The target is 4a-hydroxytetrahydrobiopterin dehydratase from Bacteroidota: MAGNNRNHLWDHKETRLERTFVLPSFQASLDFVAAVGAIAEACNHHPFIAIDYRTVVLYSTTHDEGNVVTDLDHELAQKIDAAFAAVD

The starting design is an 85-residue minibinder: RRRRVFEIEIARLAEMSAAERRALIRFLARRFGPFAAFLIRLLARGGRLRVSAADGEPLTLRHRYRDEAGRERETELTFTAEELR

Predicted structure:
Amino acid sequence: MAGNNRNHLWDHKETRLERTFVLPSFQASLDFVAAVGAIAEACNHHPFIAIDYRTVVLYSTTHDEGNVVTDLDHELAQKIDAAFAAVD
Amino acid sequence: RRRRVFEIEIARLAEMSAAERRALIRFLARRFGPFAAFLIRLLARGGRLRVSAADGEPLTLRHRYRDEAGRERETELTFTAEELR
Repeated sequence: MAGNNRNHLWDHKETRLERTFVLPSFQASLDFVAAVGAIAEACNHHPFIAIDYRTVVLYSTTHDEGNVVTDLDHELAQKIDAAFAAVD
Repeated sequence: RRRRVFEIEIARLAEMSAAERRALIRFLARRFGPFAAFLIRLLARGGRLRVSAADGEPLTLRHRYRDEAGRERETELTFTAEELR
């Protein structure tokens, strides 16, 4: 299969997309996670969120398709990247 | 048909400053409401907290910590909408 990964900022694991984000403070990590939550609600597609102080790890898979990466995961990743780029 | 699965894991609870704990409590209280006082007791024990919810199912908390004897412990708590009111 030709590559359909449009965004290599996210690691494409066997069953999921994964990206680690580093924020300037713990409050910034919480604010970022709140923004991710809003995006997830709007897309009706939610990532797993791990908060380790200033480090936030997100990964996304499509459970309804048997835990594989789909266009829903790529679209979620692109919107999350845009939200991160807007962080001051 | 599609289930919404909300899942957040917070690590290193014992290493947070008082200000950081207050920020986390405010964040969780906005999300989970009257639950905040119980969360304060969990945060005081340290460890790692996973909070998850899906449409039509209770809120689940998994708390992994070390007890006074140094043994790893894991507690799972489930809250219905009635218990959270």

The site combines a target strand, Phe48 to Asp52, with a helical face running from Phe26 to Glu41. His46 and Tyr53 lie in loops at either end of the strand. The binder pairs its first strand with the target's through backbone hydrogen bonds and lays its first helix against the helical face. All the structures and effects we discuss are computed, judged at the predicted interface and not measured.

## Candidate 1: L24Q

L24Q ranks far lower than the starting design. Leu24, in the binder's first helix, rests against target Phe26, and with glutamine there no reliable pose emerges. A polar amide is probably a poor cover for that aromatic ring.

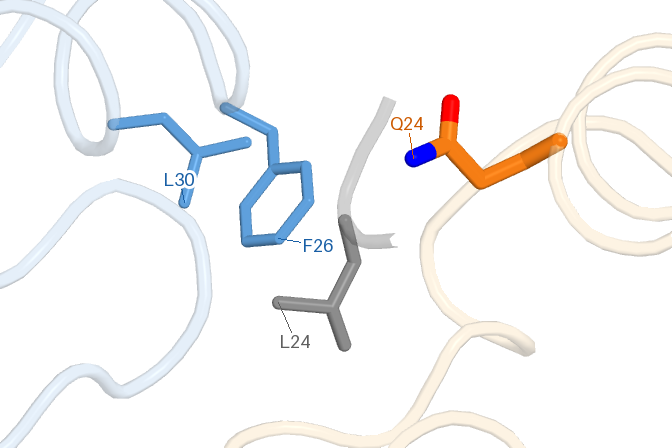
L24Q overlaid on the earlier pose near target Phe26 and Leu30, with the old side chain gray, the new one orange and target residues blue. Each close-up shows one of several predicted models, with close polar atoms joined by dashes; the discussion ignores those that don't recur across predictions.

## Candidate 2: R2Y + R26Q

R2Y + R26Q is a poorer predicted binder. Binder loop residue 2 grazes target Asn44 and Asp64 as arginine, and only Asp64 as tyrosine. Helix residue 26 loses its faint touch on target Gln27. Such marginal contacts do little to explain the drop.

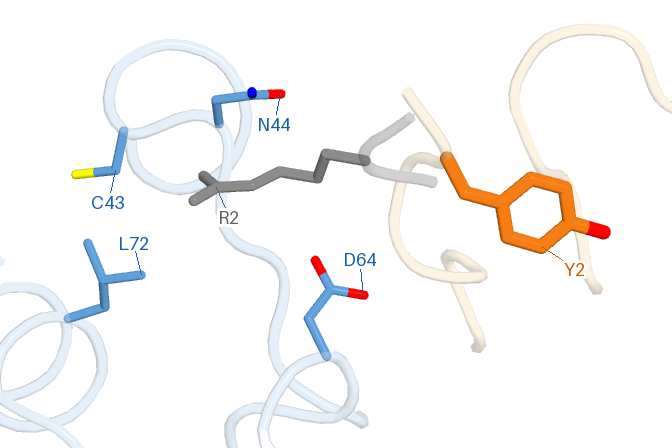
R2Y near target Asn44 and Asp64.

## Candidate 3: R2E + F27Y

R2E + F27Y is predicted to be harmful. Binder Glu2 gains packing and a backbone hydrogen bond with target Asp64, but brings like charges together. In the binder's helix, Phe27 covers target Leu30, Val33 and Ala34, whereas tyrosine loses Val33. Either charge repulsion or a hydroxyl on a nonpolar patch could be responsible.

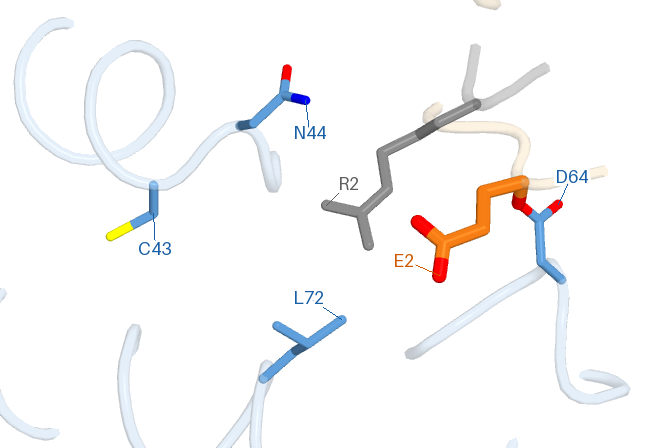
R2E near target Asn44 and Asp64.

## Candidate 4: M16L

With M16L, predicted affinity is higher. Methionine in this binder loop meets only target Phe26, while leucine also reaches Tyr53. Its compact, branched side chain seems to fit well against both rings. This candidate becomes the parent sequence, the design we edit and compare against.

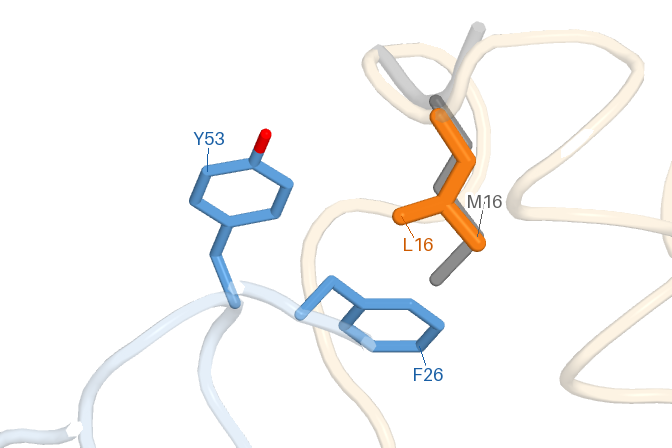
M16L with target Phe26 and Tyr53.

## Candidate 5: R3F + V5H + P34N

R3F + V5H + P34N is a better predicted binder. In the binder's opening loop, Arg3 has no lasting contact, but Phe3 lies on target Ala34 and Gly37, whose small size leaves room for a ring. Val5 only brushes target His46; His5 packs against it and makes backbone hydrogen bonds with it and Glu41. Binder Arg4 also gains a backbone bond to Glu41.

Loop residue 34 of the binder makes no stable contact either way. The opening loop is the likely source of the gain, though no replacement is isolated. We carry all three forward.

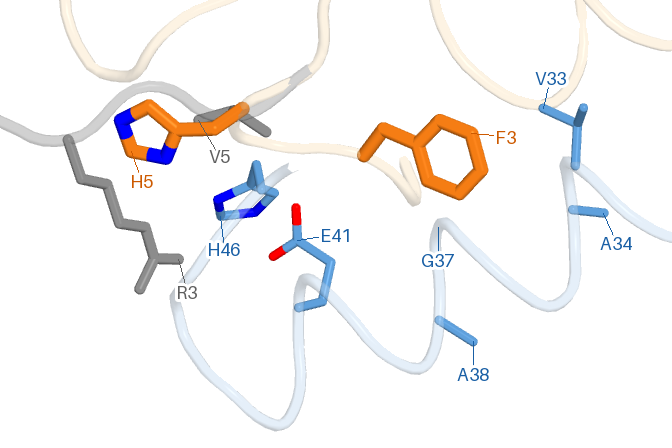
R3F and V5H near target Ala34, Gly37, Glu41 and His46, with the old binder overlaid on the new pose.

## Candidate 6: F6I + R12F

F6I + R12F is far inferior by the score. On the binder's strand, Phe6 contacts target Val33, Gly37 and Ile49, while isoleucine meets only His46. In the following loop, Phe12 gives up Arg12's packing and salt bridge with target Asp52. Binder His5 also loses its bond to Glu41. Binder Glu9 gains packing on target Phe48 and Ala50, which apparently cannot compensate.

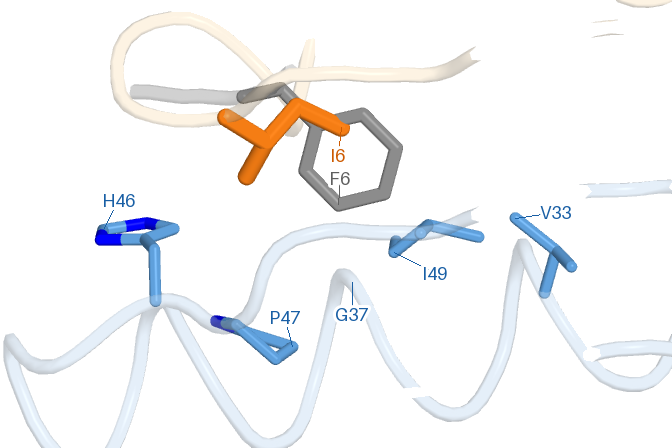
F6I among target Val33, Gly37, His46 and Ile49.

## Candidate 7: A11S

A11S is predicted to be harmless, with no real gain. Just past the binder's strand, serine keeps alanine's backbone pairing with target Ile51 and adds hydrogen bonds to that backbone and to Asp52. These may merely replace bonds to water. We keep alanine.

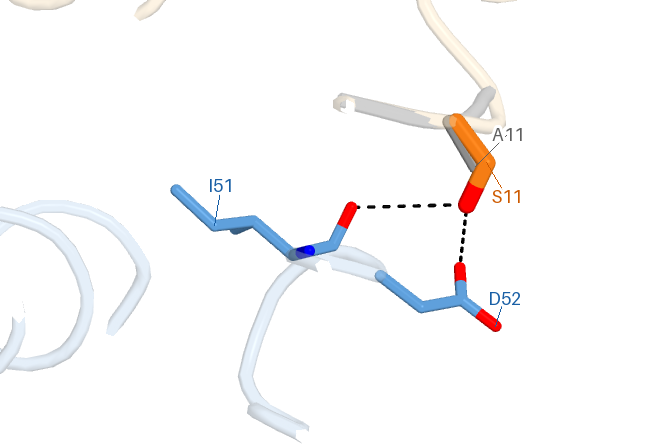
A11S beside target Ile51 and Asp52.

## Candidate 8: E20L

Predicted affinity is much lower with E20L. Glu20, in the binder's first helix, leans on target Phe26 and Tyr53 and hydrogen-bonds to the tyrosine. Leucine cannot make that bond, and the model finds no convincing pose. Even beside aromatic rings, a polar group can evidently matter.

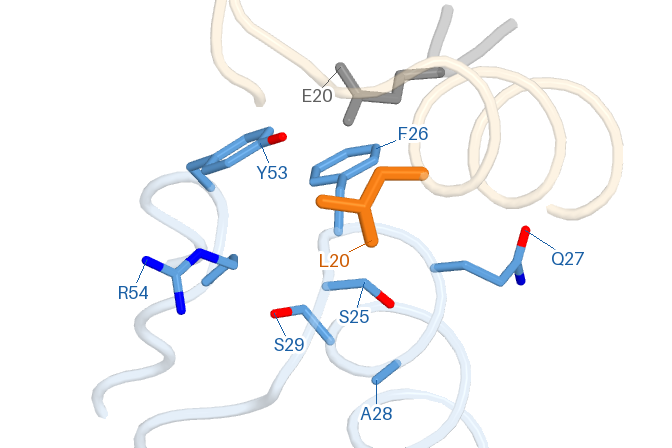
E20L overlaid on the earlier pose near target Phe26 and Tyr53.

## Candidate 9: L16F

L16F ranks lower than the parent sequence. Phenylalanine in this binder loop touches the same target residues as leucine, Phe26 and Tyr53, so the contacts alone give no explanation. A larger, rigid ring may simply fit less comfortably.

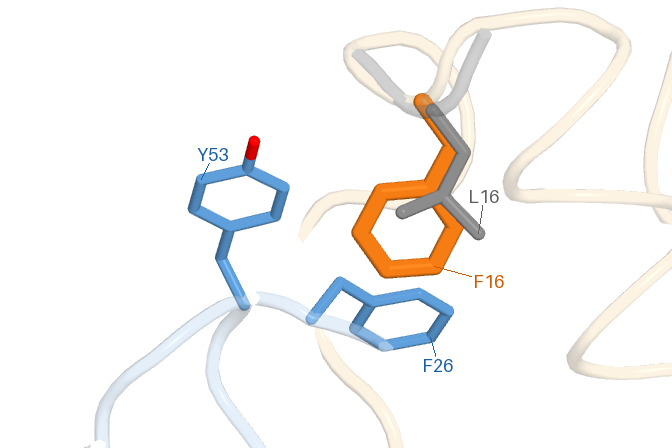
L16F with target Phe26 and Tyr53.

## Candidate 10: I40R

I40R leaves predicted affinity about the same. Position 40, in the binder's second helix, has no persistent target contact with either side chain, which probably explains the tolerance. The parent sequence stays.

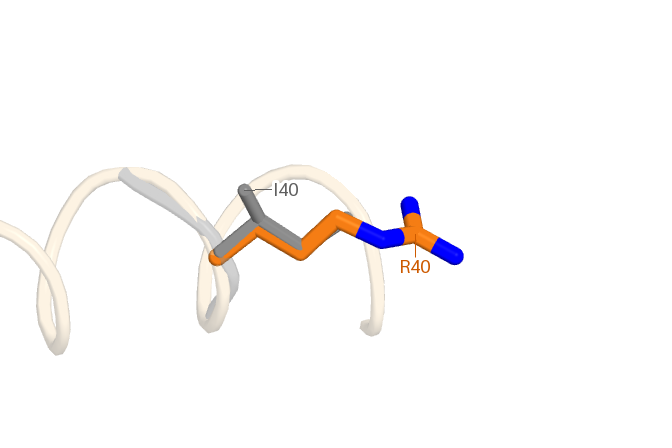
I40R, with no target residue close enough to draw.

## Candidate 11: A23F

A23F ranks level with the parent sequence. Alanine in the binder's first helix only skims target Gln27 and Leu30. Phenylalanine packs against both, and binder Leu24 now reaches Leu30 too. Extra contact here brings no predicted benefit, so alanine stays.

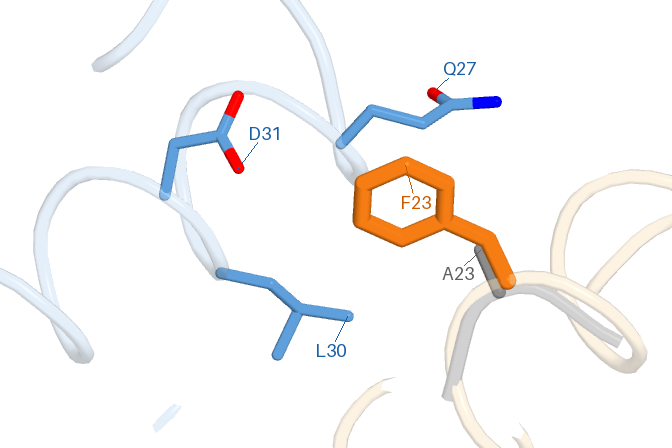
A23F near target Gln27 and Leu30.

## Candidate 12: R12F + A23L

R12F + A23L is a much poorer predicted binder. Binder Leu23 settles against target Gln27, but Phe12 hardly reaches Asp52 and the salt bridge is gone. The binder's opening loop also loses its packing on target Gly37 and its backbone bonds to Glu41. Both candidates carrying R12F fall steeply, and position 23 tolerates phenylalanine, so losing arginine is the leading suspect, though it is never tested alone.

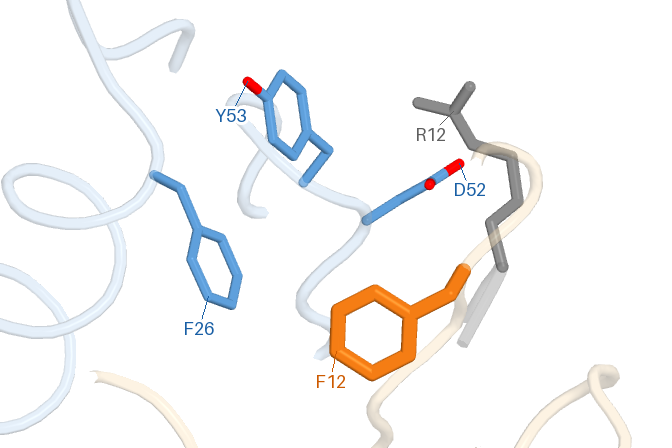
R12F near target Phe26, Asp52 and Tyr53.

## Candidate 13: I8S + R26D

I8S + R26D is predicted to be very harmful, and yields no trustworthy pose. In the parent sequence, binder Ile8 sits on the strand against target Ile49 and Ile51, while helix residue Arg26 has no regular partner. Small, polar serine would leave that hydrophobic surface uncovered, although the charge reversal at 26 could contribute.

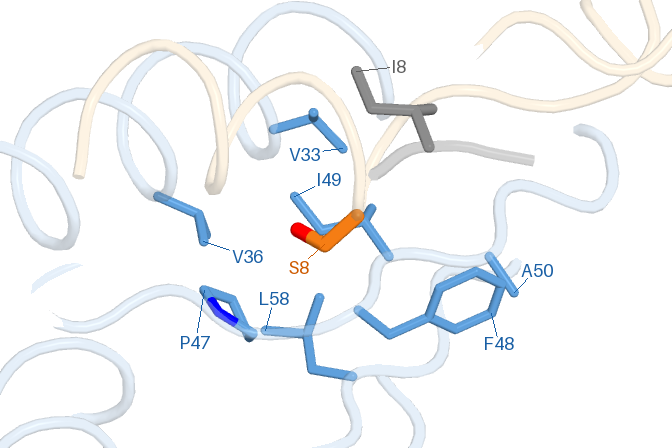
I8S overlaid on the earlier pose near target Val33, Phe48 and Ile49.

## Candidate 14: I8R + A11Y

I8R + A11Y ranks far lower, again without a dependable pose. Arginine brings a charge to where binder Ile8 meets target Ile49 and Ile51. Tyrosine adds bulk where binder Ala11 pairs with Ile51 and touches Asp52. Either could disrupt the strand pairing.

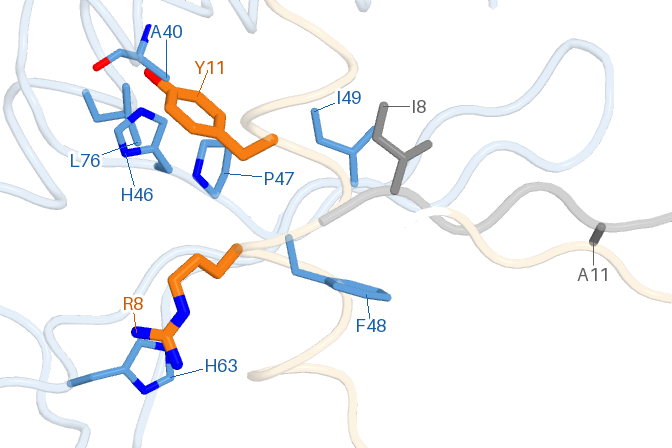
I8R and A11Y overlaid on the earlier pose, with target His46, Phe48 and Ile49.

## Candidate 15: R26K

R26K is neutral by the score. This binder helix position keeps its positive charge, and neither side chain holds a contact with the target. We retain arginine.

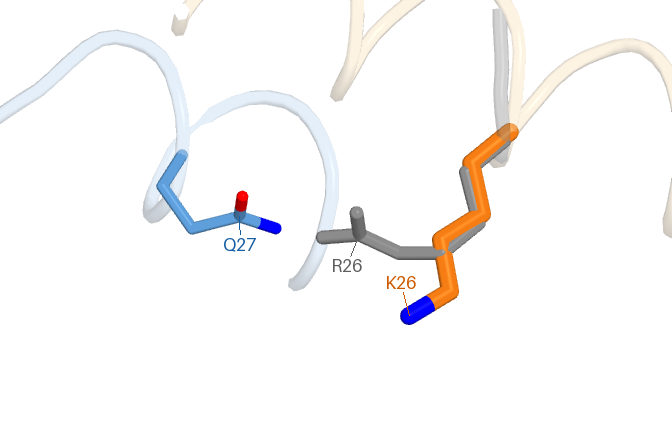
R26K near target Gln27.

## Candidate 16: F6M + E7Q

F6M + E7Q is superior by the score. On the binder's strand, Met6 keeps phenylalanine's contact with target Ile49 and trades Val33 and Gly37 for His46. Its flexible chain may follow this surface better. Gln7, like glutamate, lies against target Phe48 and pairs with the Ile49 backbone, and binder Glu9 gains contact with Phe48. This becomes the parent sequence.

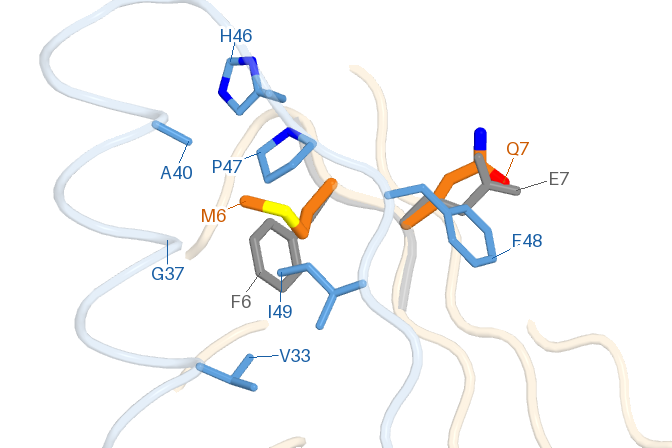
F6M and E7Q near target His46, Phe48 and Ile49.

## Candidate 17: Q7E

Q7E ranks about the same. Restoring glutamate on the binder's strand preserves the contacts with target Phe48 and Ile49, so charge seems unimportant here. This points to F6M as the source of the preceding gain. We keep glutamine.

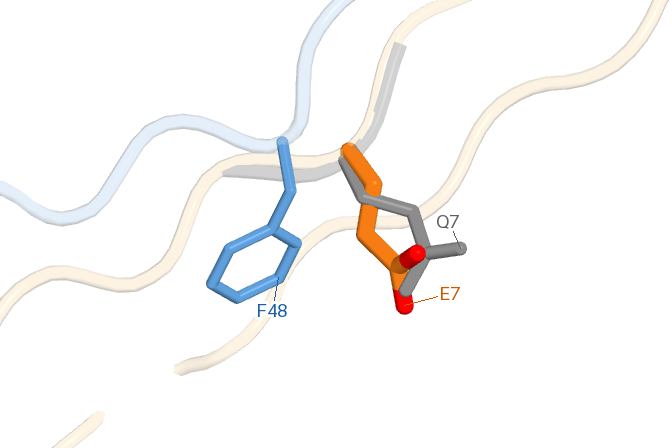
Q7E beside target Phe48.

## Candidate 18: L16E + E20L + L24V

L16E + E20L + L24V has a much lower predicted affinity, and no credible pose. All three binder positions normally touch target Phe26, and 16 and 20 also meet Tyr53. The replacements put a charge in the loop, remove the helix's hydrogen bond to Tyr53 and shorten a hydrophobic side chain. E20L causes a steep drop alone, so we cannot judge the other two.

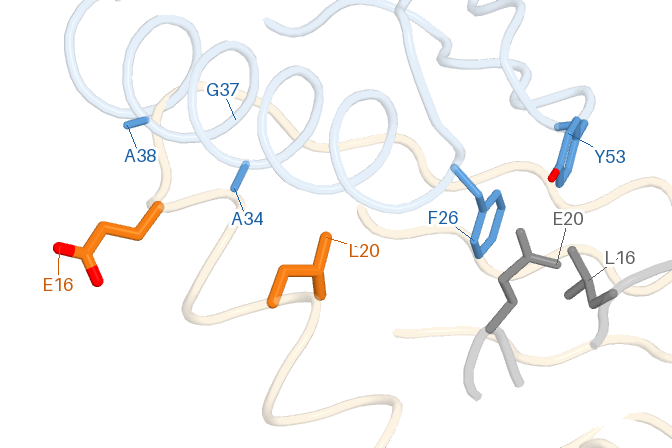
L16E and E20L overlaid on the earlier pose near target Phe26 and Tyr53.

## The resulting design

Candidate 16 is the best overall, combining R3F + V5H + F6M + E7Q + M16L + P34N. It ranks far higher than the start, with a confidently predicted interface.

Its sequence is: RRFRHMQIEIARLAELSAAERRALIRFLARRFGNFAAFLIRLLARGGRLRVSAADGEPLTLRHRYRDEAGRERETELTFTAEELR

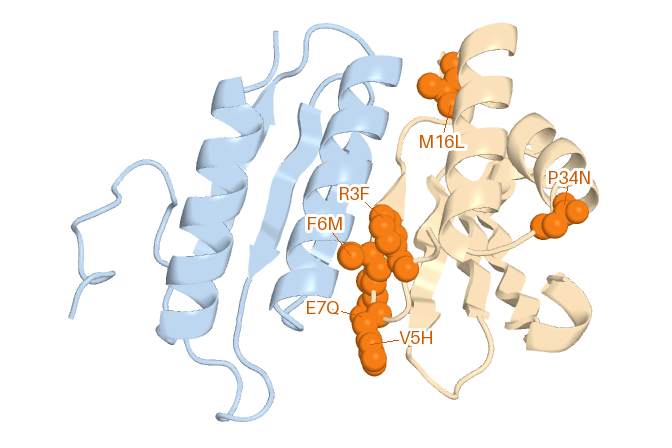
The final complex, with the target pale blue, the binder pale orange and side chains that differ from the start as orange spheres.

## What this target wants

The predictions favor a binder strand paired with target Ile49 and Ile51, with methionine at binder position 6 and hydrophobic isoleucines at 8 and 10. At one end, they favor an opening loop with Phe3 on target Gly37, Arg4 salt-bridged to Glu41 and His5 against His46. At the other, they favor a small residue at 11 and Arg12 facing target Asp52.

Around target Phe26 and Tyr53, the preferred binder residues are leucines at 16 and 24 and a hydrogen-bonding glutamate at 20, with binder Phe27 covering the nonpolar helical face nearby.

The predictions argue against glutamine at 24, leucine at 20 and phenylalanine at 16. Less directly, they warn against polar residues at 8 and giving up the salt bridge at 12. Extra hydrogen bonds at 11 and extra bulk at 23 bring no computed gain.